# Reading a helical interface on a phage portal protein

A methionine near the end of the target chain lies within reach of both helices of a 65-residue minibinder, amid a stretch of hydrophobic and charged side chains. The target is a phage portal protein from Bacillota, possibly just one domain of it.

Target: MSLQAFLNKDKRDRKNQIVEFVVSEDFKNSDGDIEPFKIKPIGFGQFSAIREQNSMTEIKNKQMIKKTNEGATTLALCAKCVVYPDLKNAELQDFYEVMSETELLDAMLTIEEITNLSNKIMEISGLNQDMNELKEEAKN

Starting binder: SKLEKDIEKAKKQYDKLKELLEKKKEKIIKEHPGDKEKLAMFEALMEWNLKNFSTELATEVKKKN

Folding the sequences together gives this model.
């Protein structure tokens, strides 16, 4: 009996695989081609921690109700998983006149673009499937 | 009127997305029975996406009119 069956390099590498995703057609490189974002997957435990960090407990009608700030959660998720552009880059933050990764995303992207980005991150993380595709299907 | 037709189309698109998401929720319940955390997470994602889809559709109607 050994743990060798659980030493799966391919599964480990897939969990860390960087994926390209076109978030906005507004960002073009010097050749005039659209510059995609590069994103990485997030584990369920890390996602759950982000949600908890953006939740508060309220007392309403003598009941404790947990409320999650979904907007703040979405921005934090995106900031955690975007590897390109580097959201910590000082020149980029100075250009948009912000001082944090989540402020930068909010300045660079529309709410629709941020939502599509978060949906893609959730998809590649195996935490949700086909949300952006379902939205396109509903429009057709 | 064009405005009324665009509003009706937007309502149908919203209802369609909601239907598709309800089907995915049913699949989660069937495939992961008793996993309350997974279900609660999907319900939150469903609510977030429906809210923003509604806003997106309203903006598109305004642009067309």
């Amino acid at each position: 009996m050994s743990l060798q069956a659980f030493l799966n390099k391919d599964k480990r590498d897939r969990k860390n695989q960087i994926v390209e995703f076109v978030v906005s057609e507004d960002f073009k490189n010097s050749d005039g081609d659209i510059e995609p974002f590069k994103i990485k997957p997030i584990g369920f435990g890390q996602f759950s921690a982000i949600r908890e960090q953006n939740s508060m407990t309220e007392i309403k009608n003598k009941q404790m109700i947990k409320k999650t700030n979904e907007g703040a959660t979405t921005l934090a998720l995106c900031a955690k998983c975007v590897v390109y552009p580097d959201l910590k880059n000082a020149e980029l933050q100075d250009f948009y006149e912000v001082m944090s990764e989540t402020e930068l995303l909010d300045a660079m992207l529309t709410i629709e673009e941020i939502t599509n980005l978060s949906n893609k991150i959730m998809e590649i993380s195996g935490l949700n499937q086909d949300m952006n595709e379902l939205k396109e299907e509903a429009k057709n | 009127s064009k405005l009324e037709k665009d509003i009706e189309k937007a309502k149908k698109q919203y209802d369609k997305l909601k239907e598709l998401l309800e089907k995915k929720k049913e699949k989660i319940i069937k495939e992961h029975p008793g996993d309350k955390e997974k279900l609660a997470m999907f319900e939150a994602l469903m609510e977030w996406n429906l809210k923003n889809f509604s806003t997106e559709l309203a903006t598109e109607v305004k642009k067309k009119n």

That methionine is M131. At the start, binder helix 1 lies along the target from M131 to K139, while helix 2 also reaches F44, F47, E70 and the helix bearing I111 to N119. All structures and binding outcomes here come from computation, not measurement. Each round modifies the running best and is compared with it. Substitutions always refer to the binder.

## 1. Q13->Y and L20->M

On helix 1, Q13 touches target A138 and K139 and hydrogen-bonds to the K139 backbone, while L20 rests on target L134 and E137. The double substitution is predicted to bind worse and is dropped. M20 extends to A138, but Y13 keeps only the K139 packing. The tyrosine may fit poorly, though either change could be responsible.

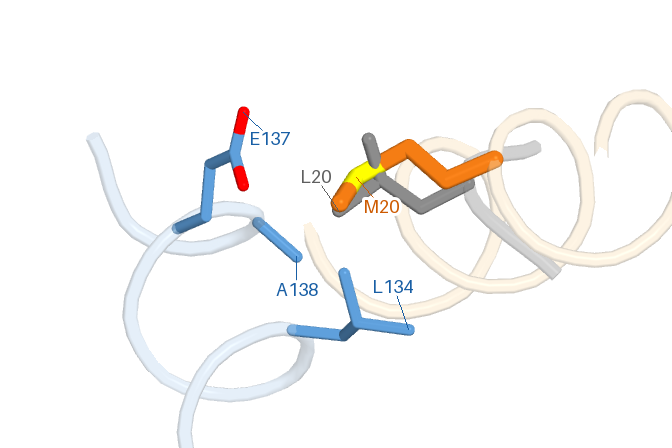
L20->M beside target L134, E137 and A138, with the old side chain gray, the new one orange and target residues blue. Here and below, any dashes link polar atoms that lie close in one sampled model; only those that persist from model to model count as bonds in the text.

## 2. L20->H and L57->F

L20 covers target L134 and E137, whereas L57 on helix 2 only grazes K139. Replacing both is predicted to weaken binding greatly, and neither change is kept. No reliable pose emerges, so the contacts offer no explanation, although polar histidine is plausibly a poor partner for L134.

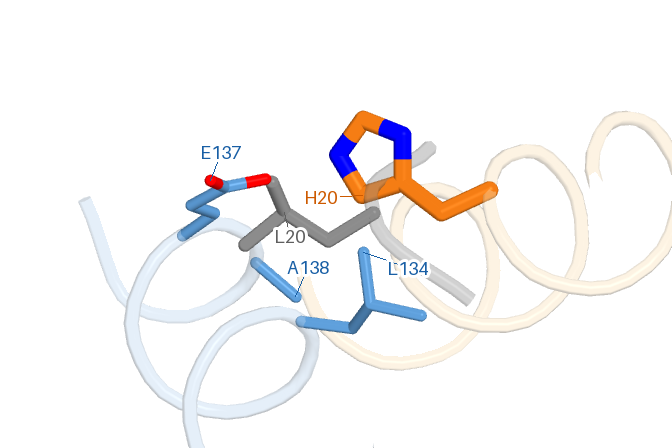
L20->H with target L134, E137 and A138.

## 3. L20->E and E37->M

L20 again gives up its place against target L134 and E137, and E37, on helix 2, has only brushed target F44 and S48. This pair is predicted to be harmful and is discarded. M37 settles on F44 and F47, but E20 makes no lasting contact. A carboxylate probably suits neither greasy L134 nor acidic E137.

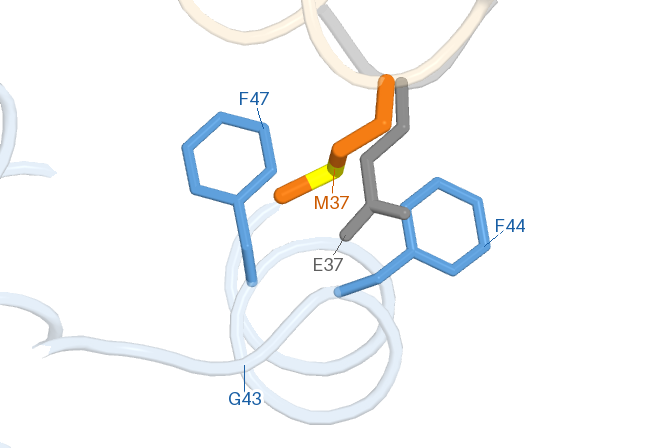
E37->M near target G43, F44 and F47, with the old binder overlaid on the new pose.

## 4. F53->D

F53 on helix 2 lies against target A138 and K139. With aspartate there, the design is predicted to bind worse, so F53 stays. D53 hardly reaches K135, the binder shifts, and Q13 loses its backbone hydrogen bond. Despite the nearby lysines, this spot seems to need hydrophobic bulk more than negative charge.

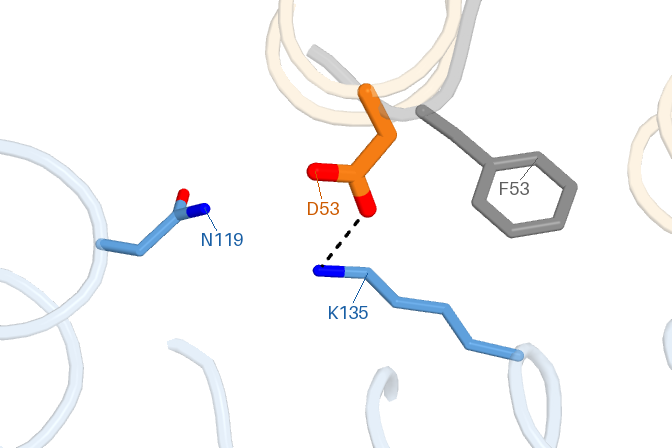
F53->D near target N119 and K135, with the old binder overlaid on the new pose.

## 5. L45->Y

L45, on helix 2, touches N128 in a target loop. Tyrosine is predicted to weaken binding and is not adopted. It reaches N119, M122 and M131, so the new contacts do not explain the loss. A large ring may be awkward to accommodate here.

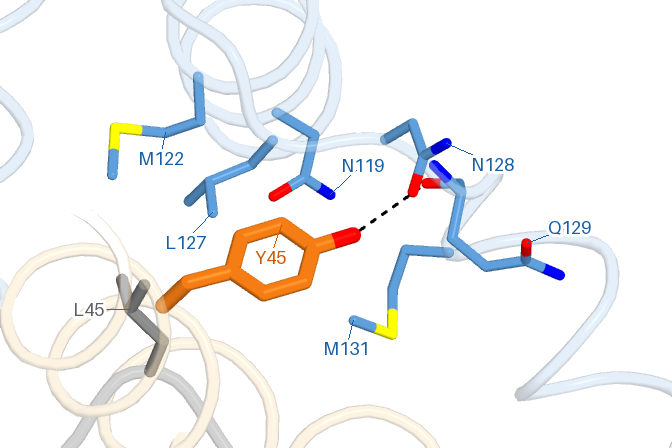
L45->Y among target N119, M122, L127, N128, Q129 and M131.

## 6. L20->E and N52->Y

L20 sits on target L134 and E137, and N52 on helix 2 touches target I111. Together the substitutions are predicted to be very harmful, and the start remains the running best. The model finds no dependable pose. Charge at 20 and bulk at 52 are both suspects.

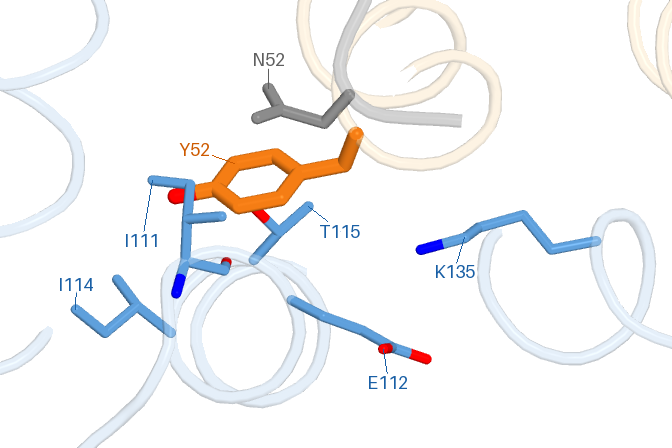
N52->Y near target I111, E112, I114, T115 and K135, with the variant overlaid on the earlier pose.

## 7. M41->Y

M41 on helix 2 lies against the target rings F44 and F47. The tyrosine variant is predicted to bind better and becomes the running best.

Y41 touches only F44, but the binder repositions. Binder A44 meets target R51, and binder E47 forms a salt bridge with it, though close to acidic E70. Binder W48 and N49 trade their hydrogen bonds to T115 and N119 for ones to T74 and N128. The gain may come from this new seating as much as from ring-on-ring packing.

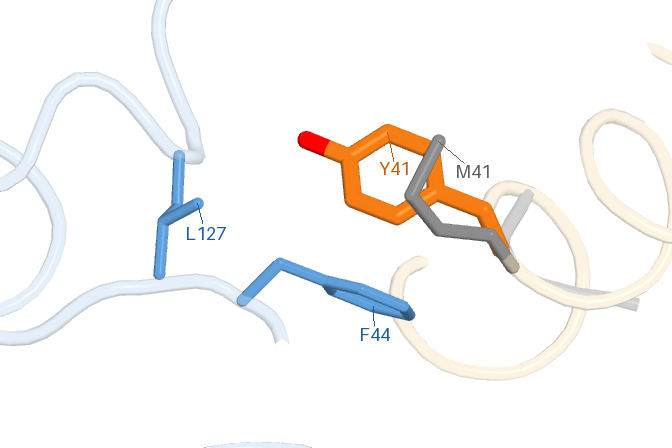
M41->Y near target F44 and L127, with the old binder overlaid on the new pose.

## 8. Q13->M and E60->Q

Q13 packs against target A138 and K139 and bonds to the K139 backbone, while E60 on helix 2 forms a salt bridge with that lysine. The changes are predicted to be harmless but bring no gain, so they are not carried forward. M13 preserves the packing and Q60 loses steady contact. Neither polar interaction appears essential.

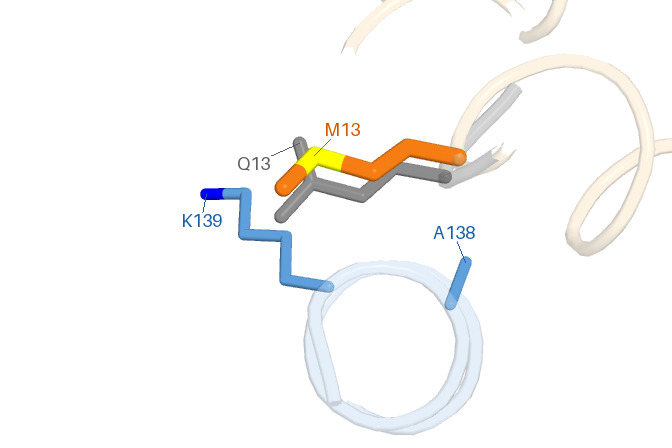
Q13->M against target A138 and K139.

## 9. L20->I and N49->F

L20 contacts target L134 and E137. On helix 2, N49 hydrogen-bonds to target N128 and leans on M131. This variant is predicted to bind far worse and is set aside. I20 retains leucine's partners, and F49 touches N128 and M131 without the hydrogen bond. That missing bond may matter, but so may the altered shape at 20.

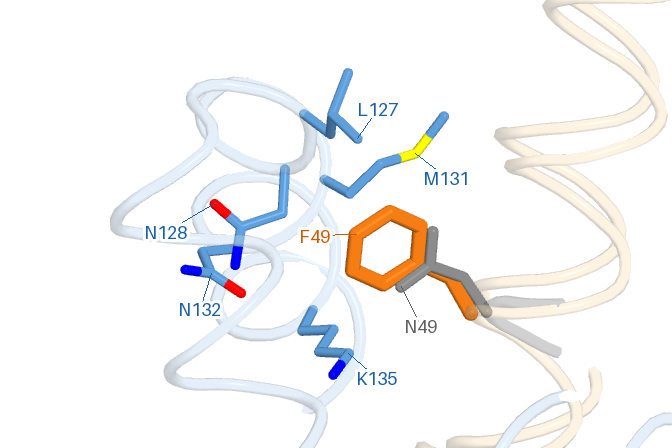
N49->F with target L127, N128, M131, N132 and K135.

## 10. M46->Y and W48->K

On helix 2, M46 has no regular partner, whereas W48 nestles among target F47, L77, S118 and M122 and hydrogen-bonds to T74. The pair is predicted to weaken binding sharply and is rejected. Y46 finds M131, but K48 holds nothing steadily, and the shifted binder loses its R51 contacts. Removing the indole from a largely hydrophobic pocket is the likelier cause.

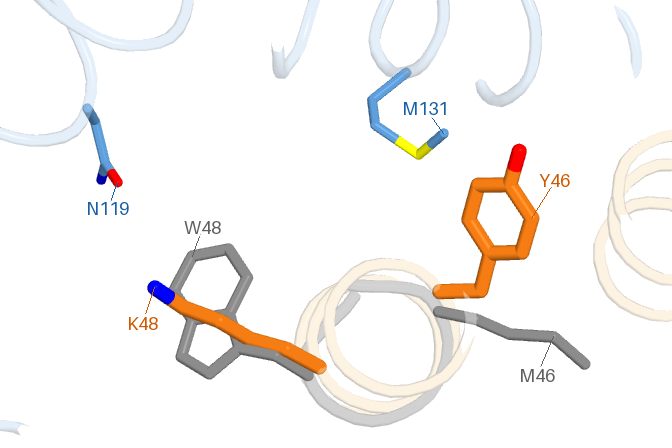
W48->K and M46->Y near target N119 and M131, with the old binder overlaid on the new pose.

## 11. Y41->F and N49->D

Y41 rests on target F44, and N49 engages N128 and M131. Though conservative, these substitutions are predicted to be very harmful, and both are dropped. The new residues keep the same partners, yet helix 1 loses packing on M131, L134 and K135. Local contacts do not explain this. Placing a charge against M131 or removing the tyrosine hydroxyl could be costly.

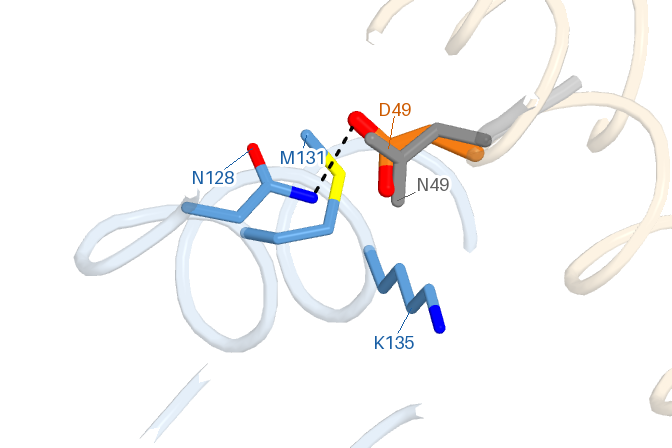
N49->D with target N128, M131 and K135.

## 12. N49->W

N49, with its hydrogen bond to target N128 and packing on M131, now changes alone. Tryptophan is predicted to bind worse, so asparagine remains. W49 spreads across N119, M122, N128, M131 and K135 and bonds to the L127 backbone, but binder N52 loses a hydrogen bond to S118. Together with rounds 9 and 11, this suggests that a small, neutral amide fits best.

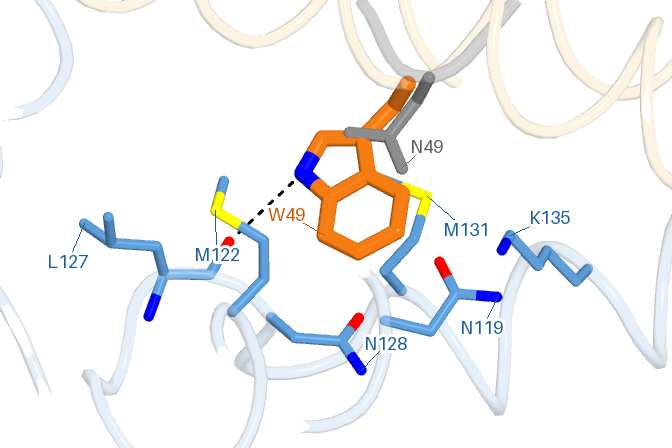
N49->W among target N119, M122, L127, N128, M131 and K135.

## 13. Q13->L

Q13 lies along target A138 and K139, bonded to the latter's backbone. Leucine is predicted to weaken binding severely and is discarded. It scarcely meets either residue, and binder L20, K24 and F53 lose contacts too. Since methionine was tolerated in round 8 without the hydrogen bond, a long, slender side chain is probably what counts.

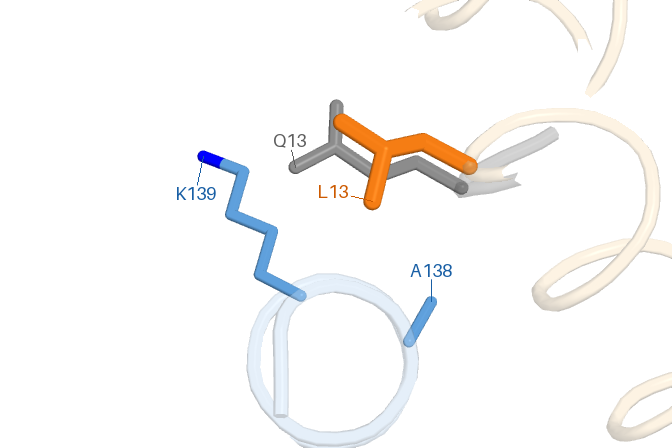
Q13->L beside target A138 and K139.

## 14. L17->E and Y41->N

L17 on helix 1 packs against target L134 and K135, and Y41 against F44. The resulting design is predicted to bind much worse and goes no further. There is no trustworthy pose to inspect. Making a hydrophobic contact polar on each helix may loosen both at once.

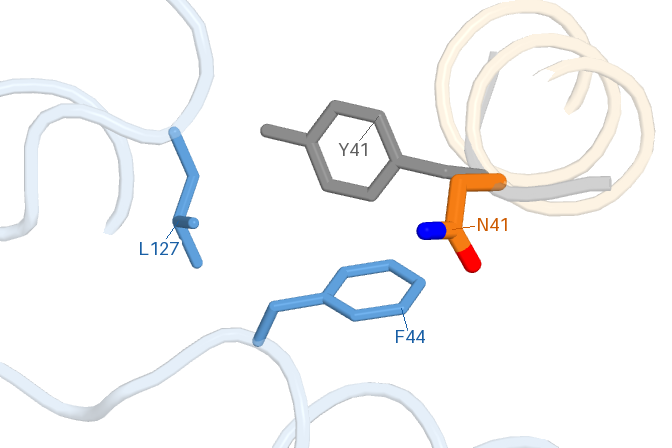
Y41->N near target F44 and L127, with the variant overlaid on the earlier pose.

## 15. Y41->W and L45->W

Y41 touches target F44, while L45, one turn along, now lies on F47 and L127. Two tryptophans are predicted to be harmful, leaving the running best unchanged. W41 covers F44, F47 and L127, and W45 touches M131 and hydrogen-bonds to N128 and the L127 backbone. These contacts look favorable and do not account for the result, though crowding is possible.

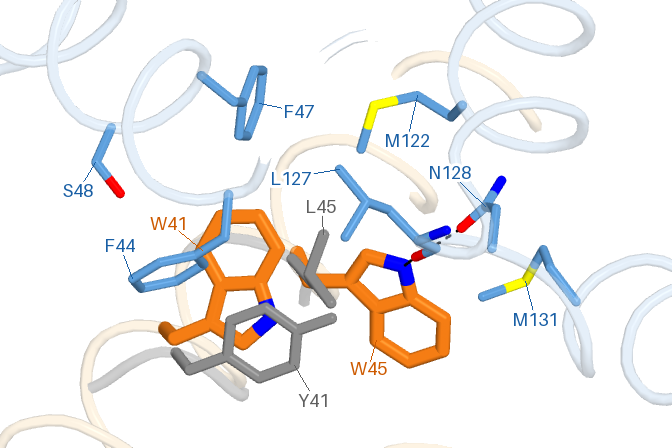
L45->W and Y41->W among target F44, F47, S48, M122, L127, N128 and M131.

## 16. L45->I and E56->Y

L45 contacts target F47 and L127. Further along helix 2, E56 touches T115, hydrogen-bonds to N119 and forms a salt bridge with K135. The combination is predicted to strengthen binding and becomes the running best.

I45 adds F44 and M131 to leucine's partners, and Y56 packs against K139 and hydrogen-bonds to it. Binder N52 gains a bond to K135, while E60 leaves K139 and nears acidic E112. Compact packing at 45 and a ring along the lysine could both help, but their shares cannot be separated.

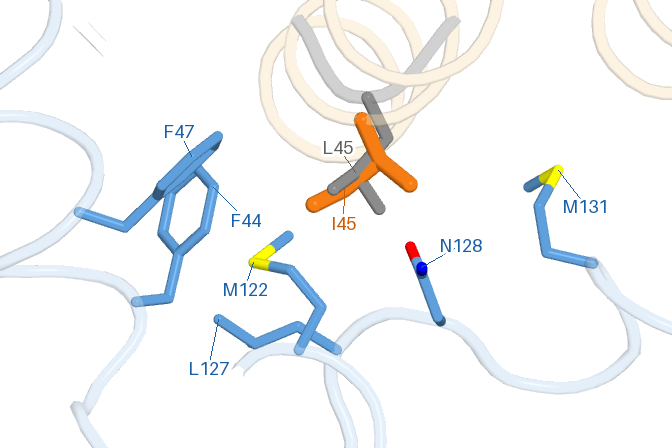
L45->I among target F44, F47, M122, L127, N128 and M131.

## 17. W48->L and N52->H

W48 now lies on target F47, S118, N119 and M122 and bonds to T74, while N52 hydrogen-bonds to N119 and K135. Changing both is predicted to weaken binding, so neither is retained. L48 touches F47, E70, T73 and M122 but cannot bond to T74. H52 bonds to T74, S118 and N119 but not K135. The rearranged network apparently cannot replace the indole and amide.

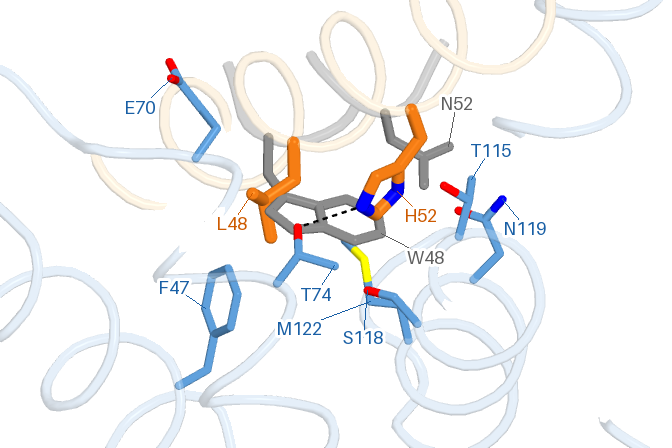
W48->L and N52->H among target F47, E70, T74, T115, S118, N119 and M122.

## 18. N52->Q

N52 links target N119 and K135 through hydrogen bonds. With glutamine, the design is predicted to bind worse, and N52 is kept. Q52 only skims T74, T115, S118 and N119. One extra methylene seems to put the amide out of register.

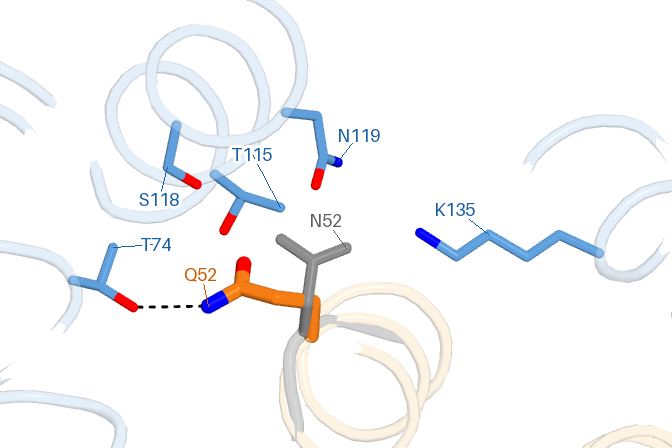
N52->Q near target T74, T115, S118, N119 and K135.

## The final design and what the target favors

The overall best, from round 16, carries M41->Y, L45->I and E56->Y. It has a confidently modelled interface and is predicted to bind far better than the start.

Final binder: SKLEKDIEKAKKQYDKLKELLEKKKEKIIKEHPGDKEKLAYFEAIMEWNLKNFSTYLATEVKKKN

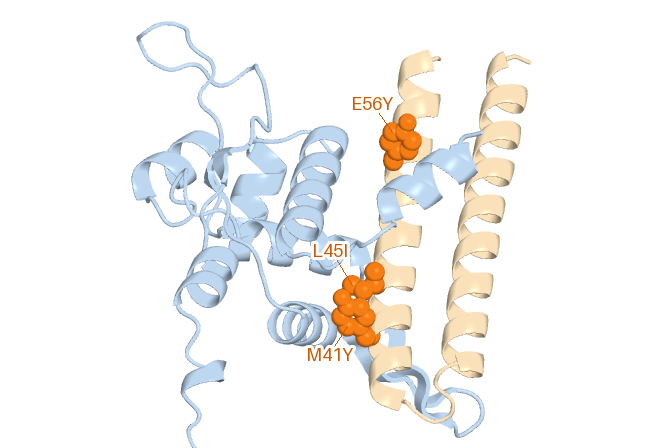
The final complex, with the target pale blue, the binder pale orange and side chains that differ from the start as orange spheres.

On helix 2, the predictions favor tyrosine at 41 against target F44, a compact aliphatic residue at 45 between F47, L127 and M131, and tryptophan at 48 beside M122 and T74. They favor asparagines at 49 and 52, bonding to target N128, N119 and K135, and aromatic rings at 53 and 56 along K139. Helix 1 fares best with a long, slender side chain at 13 and leucines at 17 and 20 over target L134. The evidence for 17, 20, 48, 56 and isoleucine at 45 comes only from paired substitutions.

The predictions argue against charge at the hydrophobic contacts, large rings at 45 or 49, leucine at 13 and a longer amide at 52. On this target, they reward a well-matched shape more consistently than extra contact.